Side-chain changes in a minibinder for a Phocaeicola protein

The surface covered by the starting binder combined one side of a helix with a nearby strand, and was largely nonpolar with scattered charges. It belonged to a peptidase S24/S26A/S26B/S26C domain-containing protein from Phocaeicola. All structures here were computer models, and the effects on binding were predicted from them, never measured.

Target sequence: MEMGMKRIANECFFAWVESEIKSGRSVKFRVKGNSMMPLLRNGKDEVVVGPYDKEELKLFDVILFRQTDRYVLHRIIQKRGSRYLMQGDGVCRFYEECEDTDIIGVVRKVCRPSGKKIETDSMCWRLESRLWLGLGGCRGMVLRVLNRLGCCLLF

Starting binder, 90 residues: QFSIEEKKEDNYISADAYISDYNLYFRFYAYKKKNGVSVALYVSDDDDDDDDDDDWDYPIYLDVDDFAEAEKLFEKFLDFMLEQYKKALQ

This is the structural model for those sequences.
Amino acid sequence: MEMGMKRIANECFFAWVESEIKSGRSVKFRVKGNSMMPLLRNGKDEVVVGPYDKEELKLFDVILFRQTDRYVLHRIIQKRGSRYLMQGDGVCRFYEECEDTDIIGVVRKVCRPSGKKIETDSMCWRLESRLWLGLGGCRGMVLRVLNRLGCCLLF
Amino acid sequence: QFSIEEKKEDNYISADAYISDYNLYFRFYAYKKKNGVSVALYVSDDDDDDDDDDDWDYPIYLDVDDFAEAEKLFEKFLDFMLEQYKKALQ
Repeated sequence: MEMGMKRIANECFFAWVESEIKSGRSVKFRVKGNSMMPLLRNGKDEVVVGPYDKEELKLFDVILFRQTDRYVLHRIIQKRGSRYLMQGDGVCRFYEECEDTDIIGVVRKVCRPSGKKIETDSMCWRLESRLWLGLGGCRGMVLRVLNRLGCCLLF
Repeated sequence: QFSIEEKKEDNYISADAYISDYNLYFRFYAYKKKNGVSVALYVSDDDDDDDDDDDWDYPIYLDVDDFAEAEKLFEKFLDFMLEQYKKALQ
């Protein structure tokens, strides 16, 4: 089936990406989907995902992880030993759970269409992340306003 | 079984590898940067009119030191993808 070949292609492609990251290489790709809005914008922003040491994983890091039959790019919102609770910035109602063995890589940089590059360990990025997450349940309303204005997140 | 078309210029290399058994294109583009070479890799299943049928939107970018490393990377990518496809279709 043609649809099955495309799904197989996607799985194989990310398996290769996982292999490259685990060998020590960073990879960059464009953000797809709205689950990390507003800080990571669908079709506009790119992320650089690189290797990591498990000891360096922190709350609110954005990670690429495997969930059943797909690859997901969301934040750590809770750590419990080898288990992690994950959530997208734009997804207030759902959580994912993953094991440390499901984690592929950590987002190190965000590349804006303007050419601006933001390190995810920078004060600017961490402040924006904390401000957004501090809105809690109000995030849905803010996203609707921002979508209407067509702008990136500025509180 | 598969065919490769390559284009080389002073500042870039591109290649398309068509895999007839699967009707898939593995596409490669490398361009020279100030410090090294940027490589883009992606998979496409449509060679007809690319305007109408989007490639799978999974371009992956990596940086390597030079064009020789870029070509090695593409060869690794092809070998890996072909092996994975064989496993997945068994």

The binder laid its helix along the target's helical stretch from Met5 to Glu20, while its fifth strand paired with the target's backbone at Lys28. Each mutant changed one binder residue and was compared with the baseline, the best design up to that point.

The Asp45→Glu change, in a binder loop, seemed to do nothing for predicted binding. The aspartate had formed a salt bridge with the target's Lys6 but also lay near its negative Glu2. The longer glutamate still touched Lys6 but had neither charge interaction, so a lost attraction may have been offset by a lost repulsion.

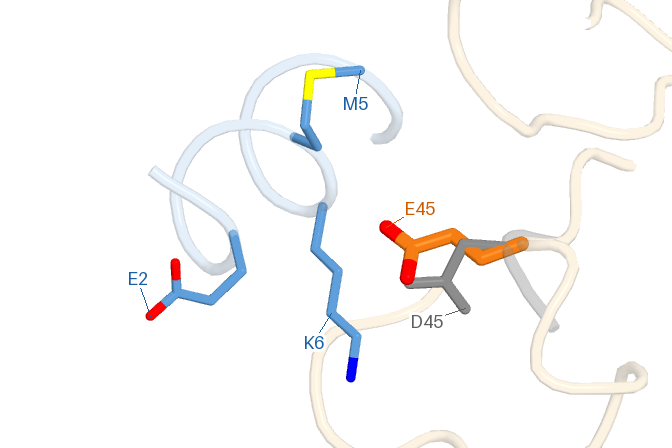
Asp45→Glu beside the target's Glu2, Met5 and Lys6, with the old side chain gray, the new one orange and target residues blue. Throughout, dashed lines are the polar contacts of just the one model drawn; the text follows the consensus of the predictions, so the two can differ.

With Lys76→His, in the binder's helix, predicted affinity was maintained. A salt bridge to the target's Glu20 became a hydrogen bond to the same residue. Apparently a full positive charge was unnecessary here.

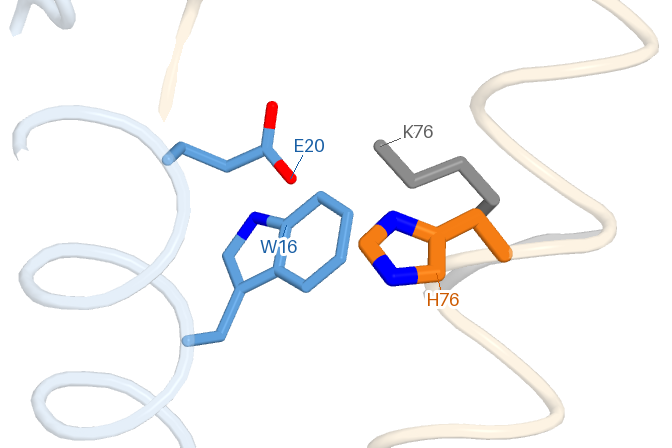
Lys76→His with the target's Trp16 and Glu20.

Relative to the baseline, Val43→Met seemed to leave modelled complex formation unaffected. From the binder's fourth strand, valine had only grazed the target's Ala9 and Phe13, whereas methionine reached far enough to rest against both. The cost of ordering a flexible side chain may have cancelled that gain.

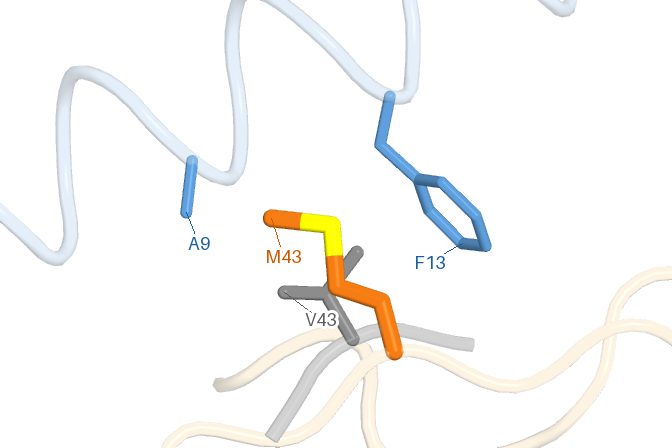
Val43→Met with the target's Ala9 and Phe13.

The Met81→Ile change, in the binder's helix, was predicted to hurt. Methionine had lain against the target's Cys12 and Phe13, but isoleucine kept only Cys12. The binder also lost its Tyr22 contact with target Met5 and its salt bridge to target Lys6. Isoleucine is shorter and branches near the backbone, which probably denied it the reach this position needed.

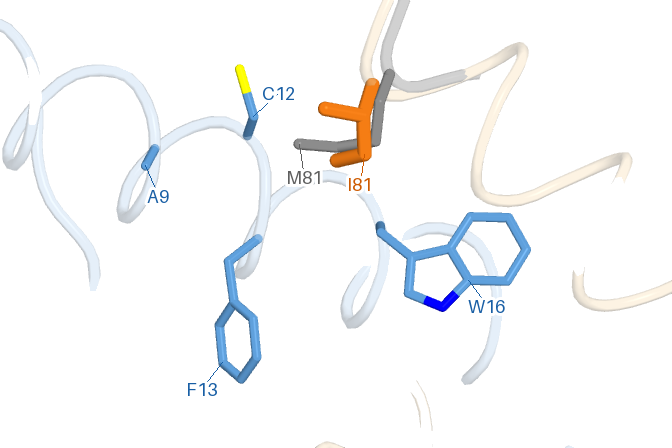
Met81→Ile with the target's Ala9, Cys12, Phe13 and Trp16.

The Ala88→Val mutant's computed affinity held steady. Near the end of the binder's helix, valine turned a glancing contact with the target's Ile8 into a firm one. Extra nonpolar contact at this edge seemed to count for little, and the starting design remained the baseline.

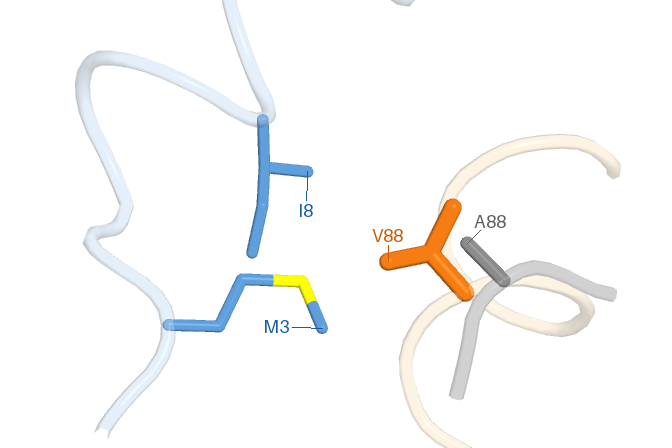
Ala88→Val with the target's Met3 and Ile8.

Compared with that baseline, Tyr85→Phe seemed to favor complex formation in the model. From the binder's helix, tyrosine had nestled against the target's Met5, Ile8 and Ala9 and hydrogen-bonded to the backbone at Met5 and Ala9. Phenylalanine gave up the hydrogen bonds, kept all three neighbors and added the target's Cys12. Burying a hydroxyl means stripping away its water, and those bonds may not have repaid the cost in so nonpolar a patch. Phe85 was carried forward.

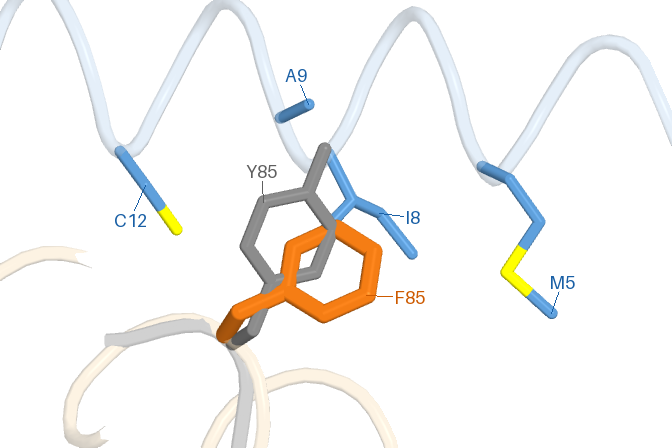
Tyr85→Phe with the target's Met5, Ile8, Ala9 and Cys12.

The Pro59→Val change, in the loop before the binder's fifth strand, appeared to hurt predicted binding. Proline had only brushed the target's Lys28 and Phe29, and valine added merely a faint touch on its Phe13. Nearby, binder Leu62 lost contact with target Trp16. Proline restricts the backbone, so its value may have lain in holding the loop and strand in position.

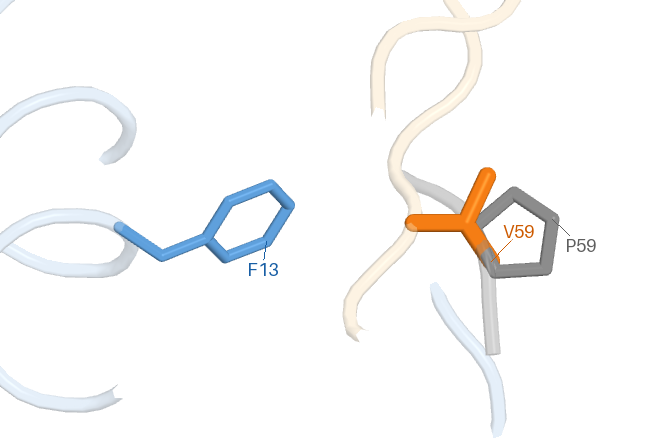
Pro59→Val with the target's Phe13.

For Phe77→Glu, predicted affinity fell sharply. This ring on the binder's helix had sat against the target's Phe13 and Trp16, and with glutamate no reliable bound arrangement emerged. The likely reason was that the mutation both removed a large nonpolar surface and put a charge where aromatic rings would shield it from water.

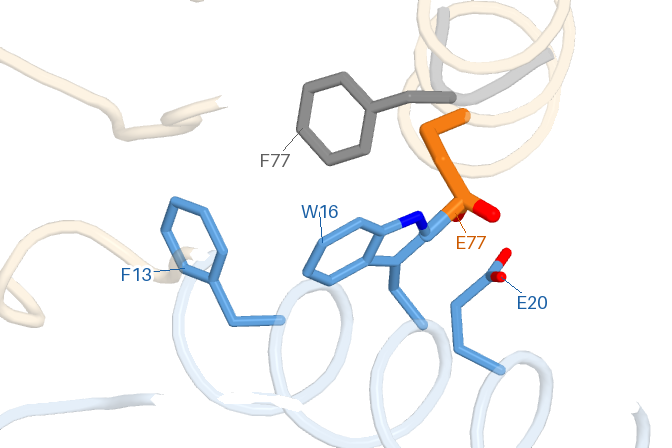
Phe77→Glu with the target's Phe13, Trp16 and Glu20.

Against the baseline, Leu41→Arg was predicted to strongly disfavor complex formation. Leucine had reached from the binder's fourth strand to the target's Trp16, and the mutant could not be placed on the target with confidence. Arginine can stack on tryptophan, but here its length and charge probably could not be accommodated.

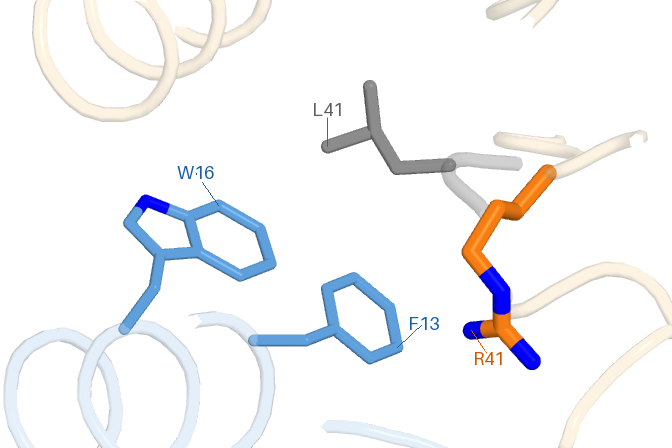
Leu41→Arg, with the mutant laid onto the earlier design's pose, beside the target's Phe13 and Trp16.

The Leu73→Ala change, in the binder's helix, seemed to hurt a great deal in the model. Alanine still touched the target's Trp16, as leucine had, and even gained a backbone hydrogen bond to it. Other contacts shifted, however: despite some gains elsewhere, binder Ile60 lost target Val27 and Phe29, and binder Met81 lost target Phe13. Leucine's bulk may have supported the fit of the whole nonpolar core. With all these mutants set aside, the baseline still carried only Tyr85→Phe.

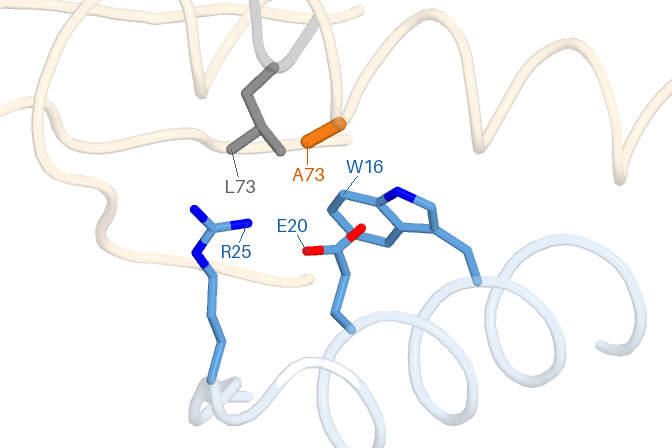
Leu73→Ala with the target's Trp16, Glu20 and Arg25.

The Gln84→Glu mutant's predicted affinity increased. Both side chains, nearly identical in shape, lay against the target's Cys12 from the binder's helix, and the new charge formed no salt bridge with the target. Binder Leu24 gained contacts with target Met5 and Lys6, which suggested a small resettling, though the contacts did not reveal its cause. Glu84 joined the baseline.

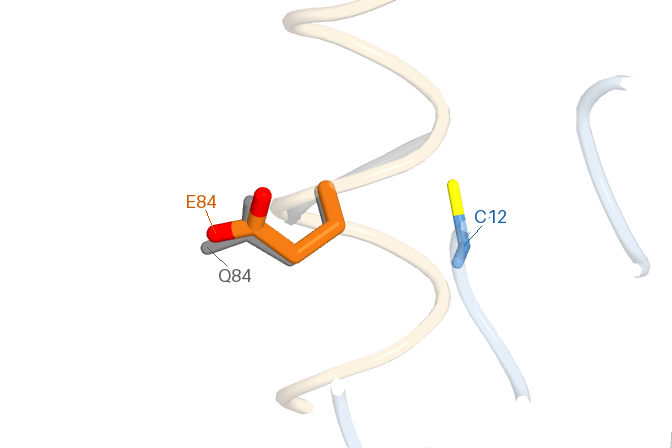
Gln84→Glu with the target's Cys12.

Relative to this new baseline, Asp52→Ala seemed to favor the modelled complex. Neither residue had a lasting contact with the target from this spot in the binder's aspartate-rich loop. Yet binder Asp55 gained hydrogen bonds to the target's backbone at Lys32 and Leu73, and binder Leu41 reached target Phe13, while binder Tyr58 left target Lys32. Removing one of many crowded negative charges may have let the loop settle differently. Ala52 was kept alongside Glu84 and Phe85.

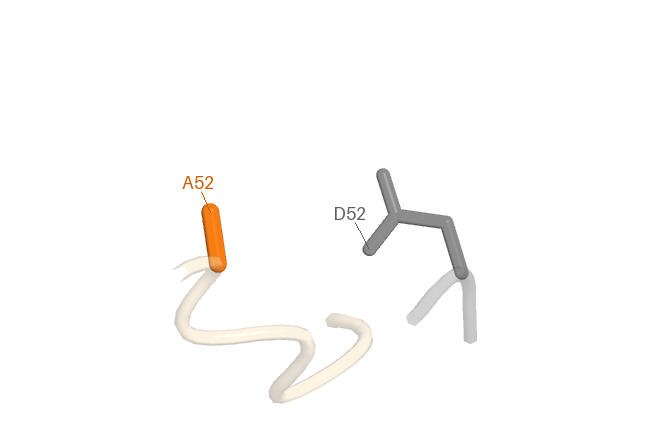
Asp52→Ala, with the old binder laid onto the new pose and no target residue close enough to be drawn.

The Ala88→Lys change appeared to make no difference to predicted binding. Where alanine had skimmed the target's Ile8, lysine lay along Ile8 and Cys12 and formed a salt bridge with its Glu11. As with valine, added contact at the helix end brought no clear benefit, perhaps because water competes well for charges at the rim of an interface.

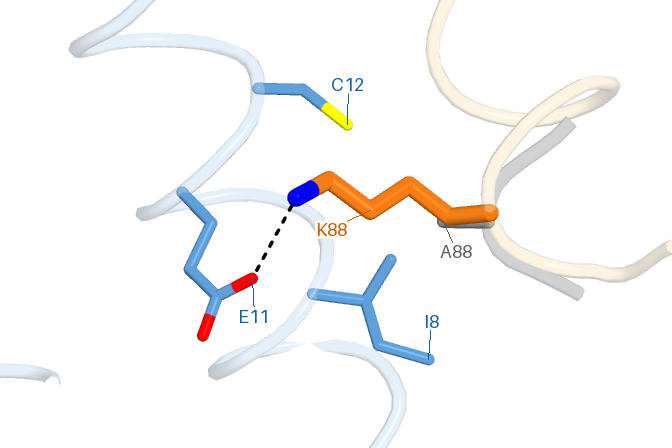
Ala88→Lys with the target's Ile8, Glu11 and Cys12.

With Ile60→Leu, in the binder's fifth strand, computed affinity dropped steeply. Isoleucine had fitted against the target's Phe13, Val27 and Phe29. Leucine touched these plus Trp16 and Val17, but binder Leu41 lost target Phe13, and binder Leu24 and Val43 lost target Lys6. Isoleucine's early branch suits a strand, and moving that branch outward may have disturbed a close fit. Touching more residues did not mean fitting better.

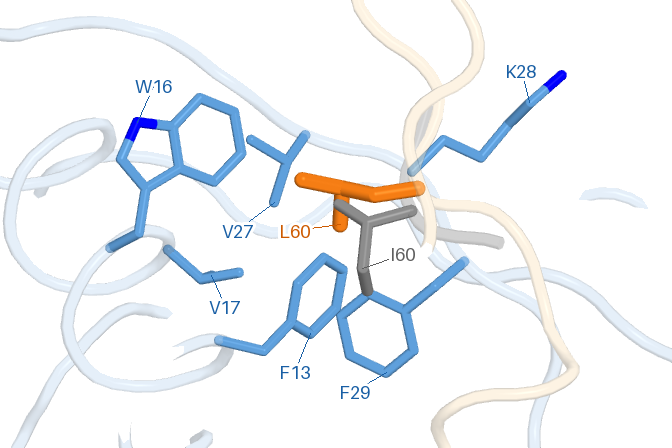
Ile60→Leu with the target's Phe13, Trp16, Val17, Val27, Lys28 and Phe29.

Tried again on the updated baseline, Pro59→Val was predicted to disfavor complex formation. Valine kept proline's slight contacts with the target's Lys28 and Phe29 and brushed its Arg30. Binder Trp56 and Tyr58 found new partners, while binder Leu24, Leu41 and Val43 lost the same contacts as in the previous mutant. A setback in both backgrounds was consistent with proline shaping the loop.

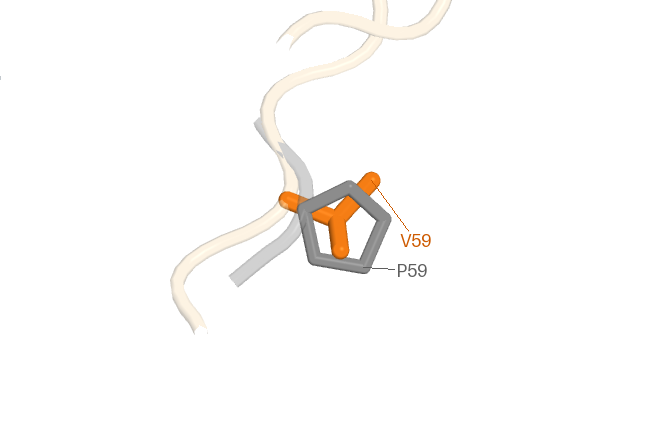
Pro59→Val, with no target residue close enough to be drawn.

The Glu6→Ser change seemed to have no real effect on modelled binding. This position in the binder's first strand made no persistent contact with the target before or after, so its charge and size probably mattered little.

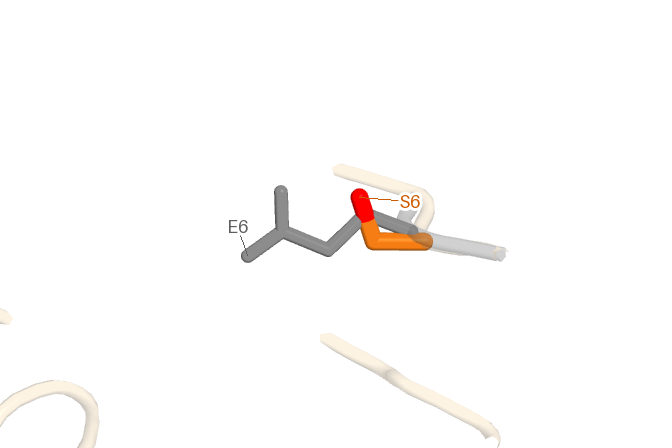
Glu6→Ser, with no target residue near enough to be shown.

The Asp55→Asn mutant's expected affinity stayed about the same. From the binder's loop, both residues paired with the backbone of target Lys32, hydrogen-bonded to target Ser35 and the backbone of target Leu73, and rested against that leucine. These interactions apparently called for a small polar side chain, with or without a charge.

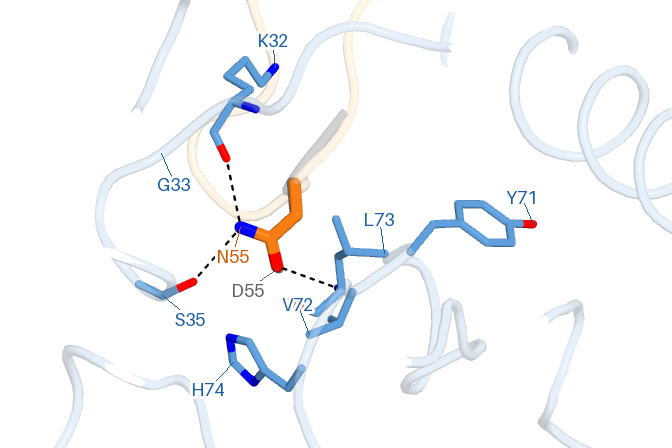
Asp55→Asn with the target's Lys32, Ser35, Leu73 and neighboring residues.

The best design overall therefore carried Asp52→Ala, Gln84→Glu and Tyr85→Phe. It was predicted to bind far better than the starting design, and its interface was modelled with confidence.

Final binder: QFSIEEKKEDNYISADAYISDYNLYFRFYAYKKKNGVSVALYVSDDDDDDDADDDWDYPIYLDVDDFAEAEKLFEKFLDFMLEEFKKALQ

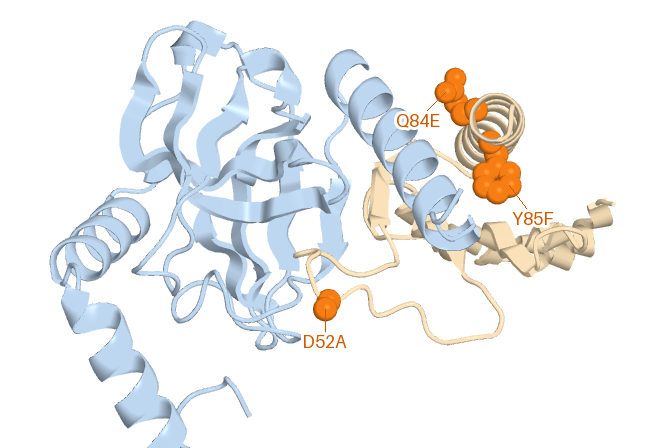
The whole final complex, with the target pale blue, the binder pale orange and the side chains that differ from the start as orange spheres.

Taken together, the predictions favored a closely fitted nonpolar core around the target's Phe13 and Trp16, extending to its Val27 and Phe29. On the binder, that meant leucine at 41 and 73, an aromatic ring at 77, the reach of methionine at 81 and the branching of isoleucine at 60. Against the target's Met5, Ile8, Ala9 and Cys12, phenylalanine at binder position 85 was preferred to tyrosine, with glutamate beside it at 84.

Along the target's Lys28 to Lys32, the favored design made backbone hydrogen bonds through binder residues 55, 57 and 61. Its loop did best with proline at 59 and alanine at 52, while either aspartate or asparagine served at 55. Binder positions 6, 43, 45, 76 and 88 tolerated the substitutions tried, without gain. The changes to avoid, according to the models, were putting a charge into the core, shrinking or rebranching its side chains, and replacing the loop's proline with valine.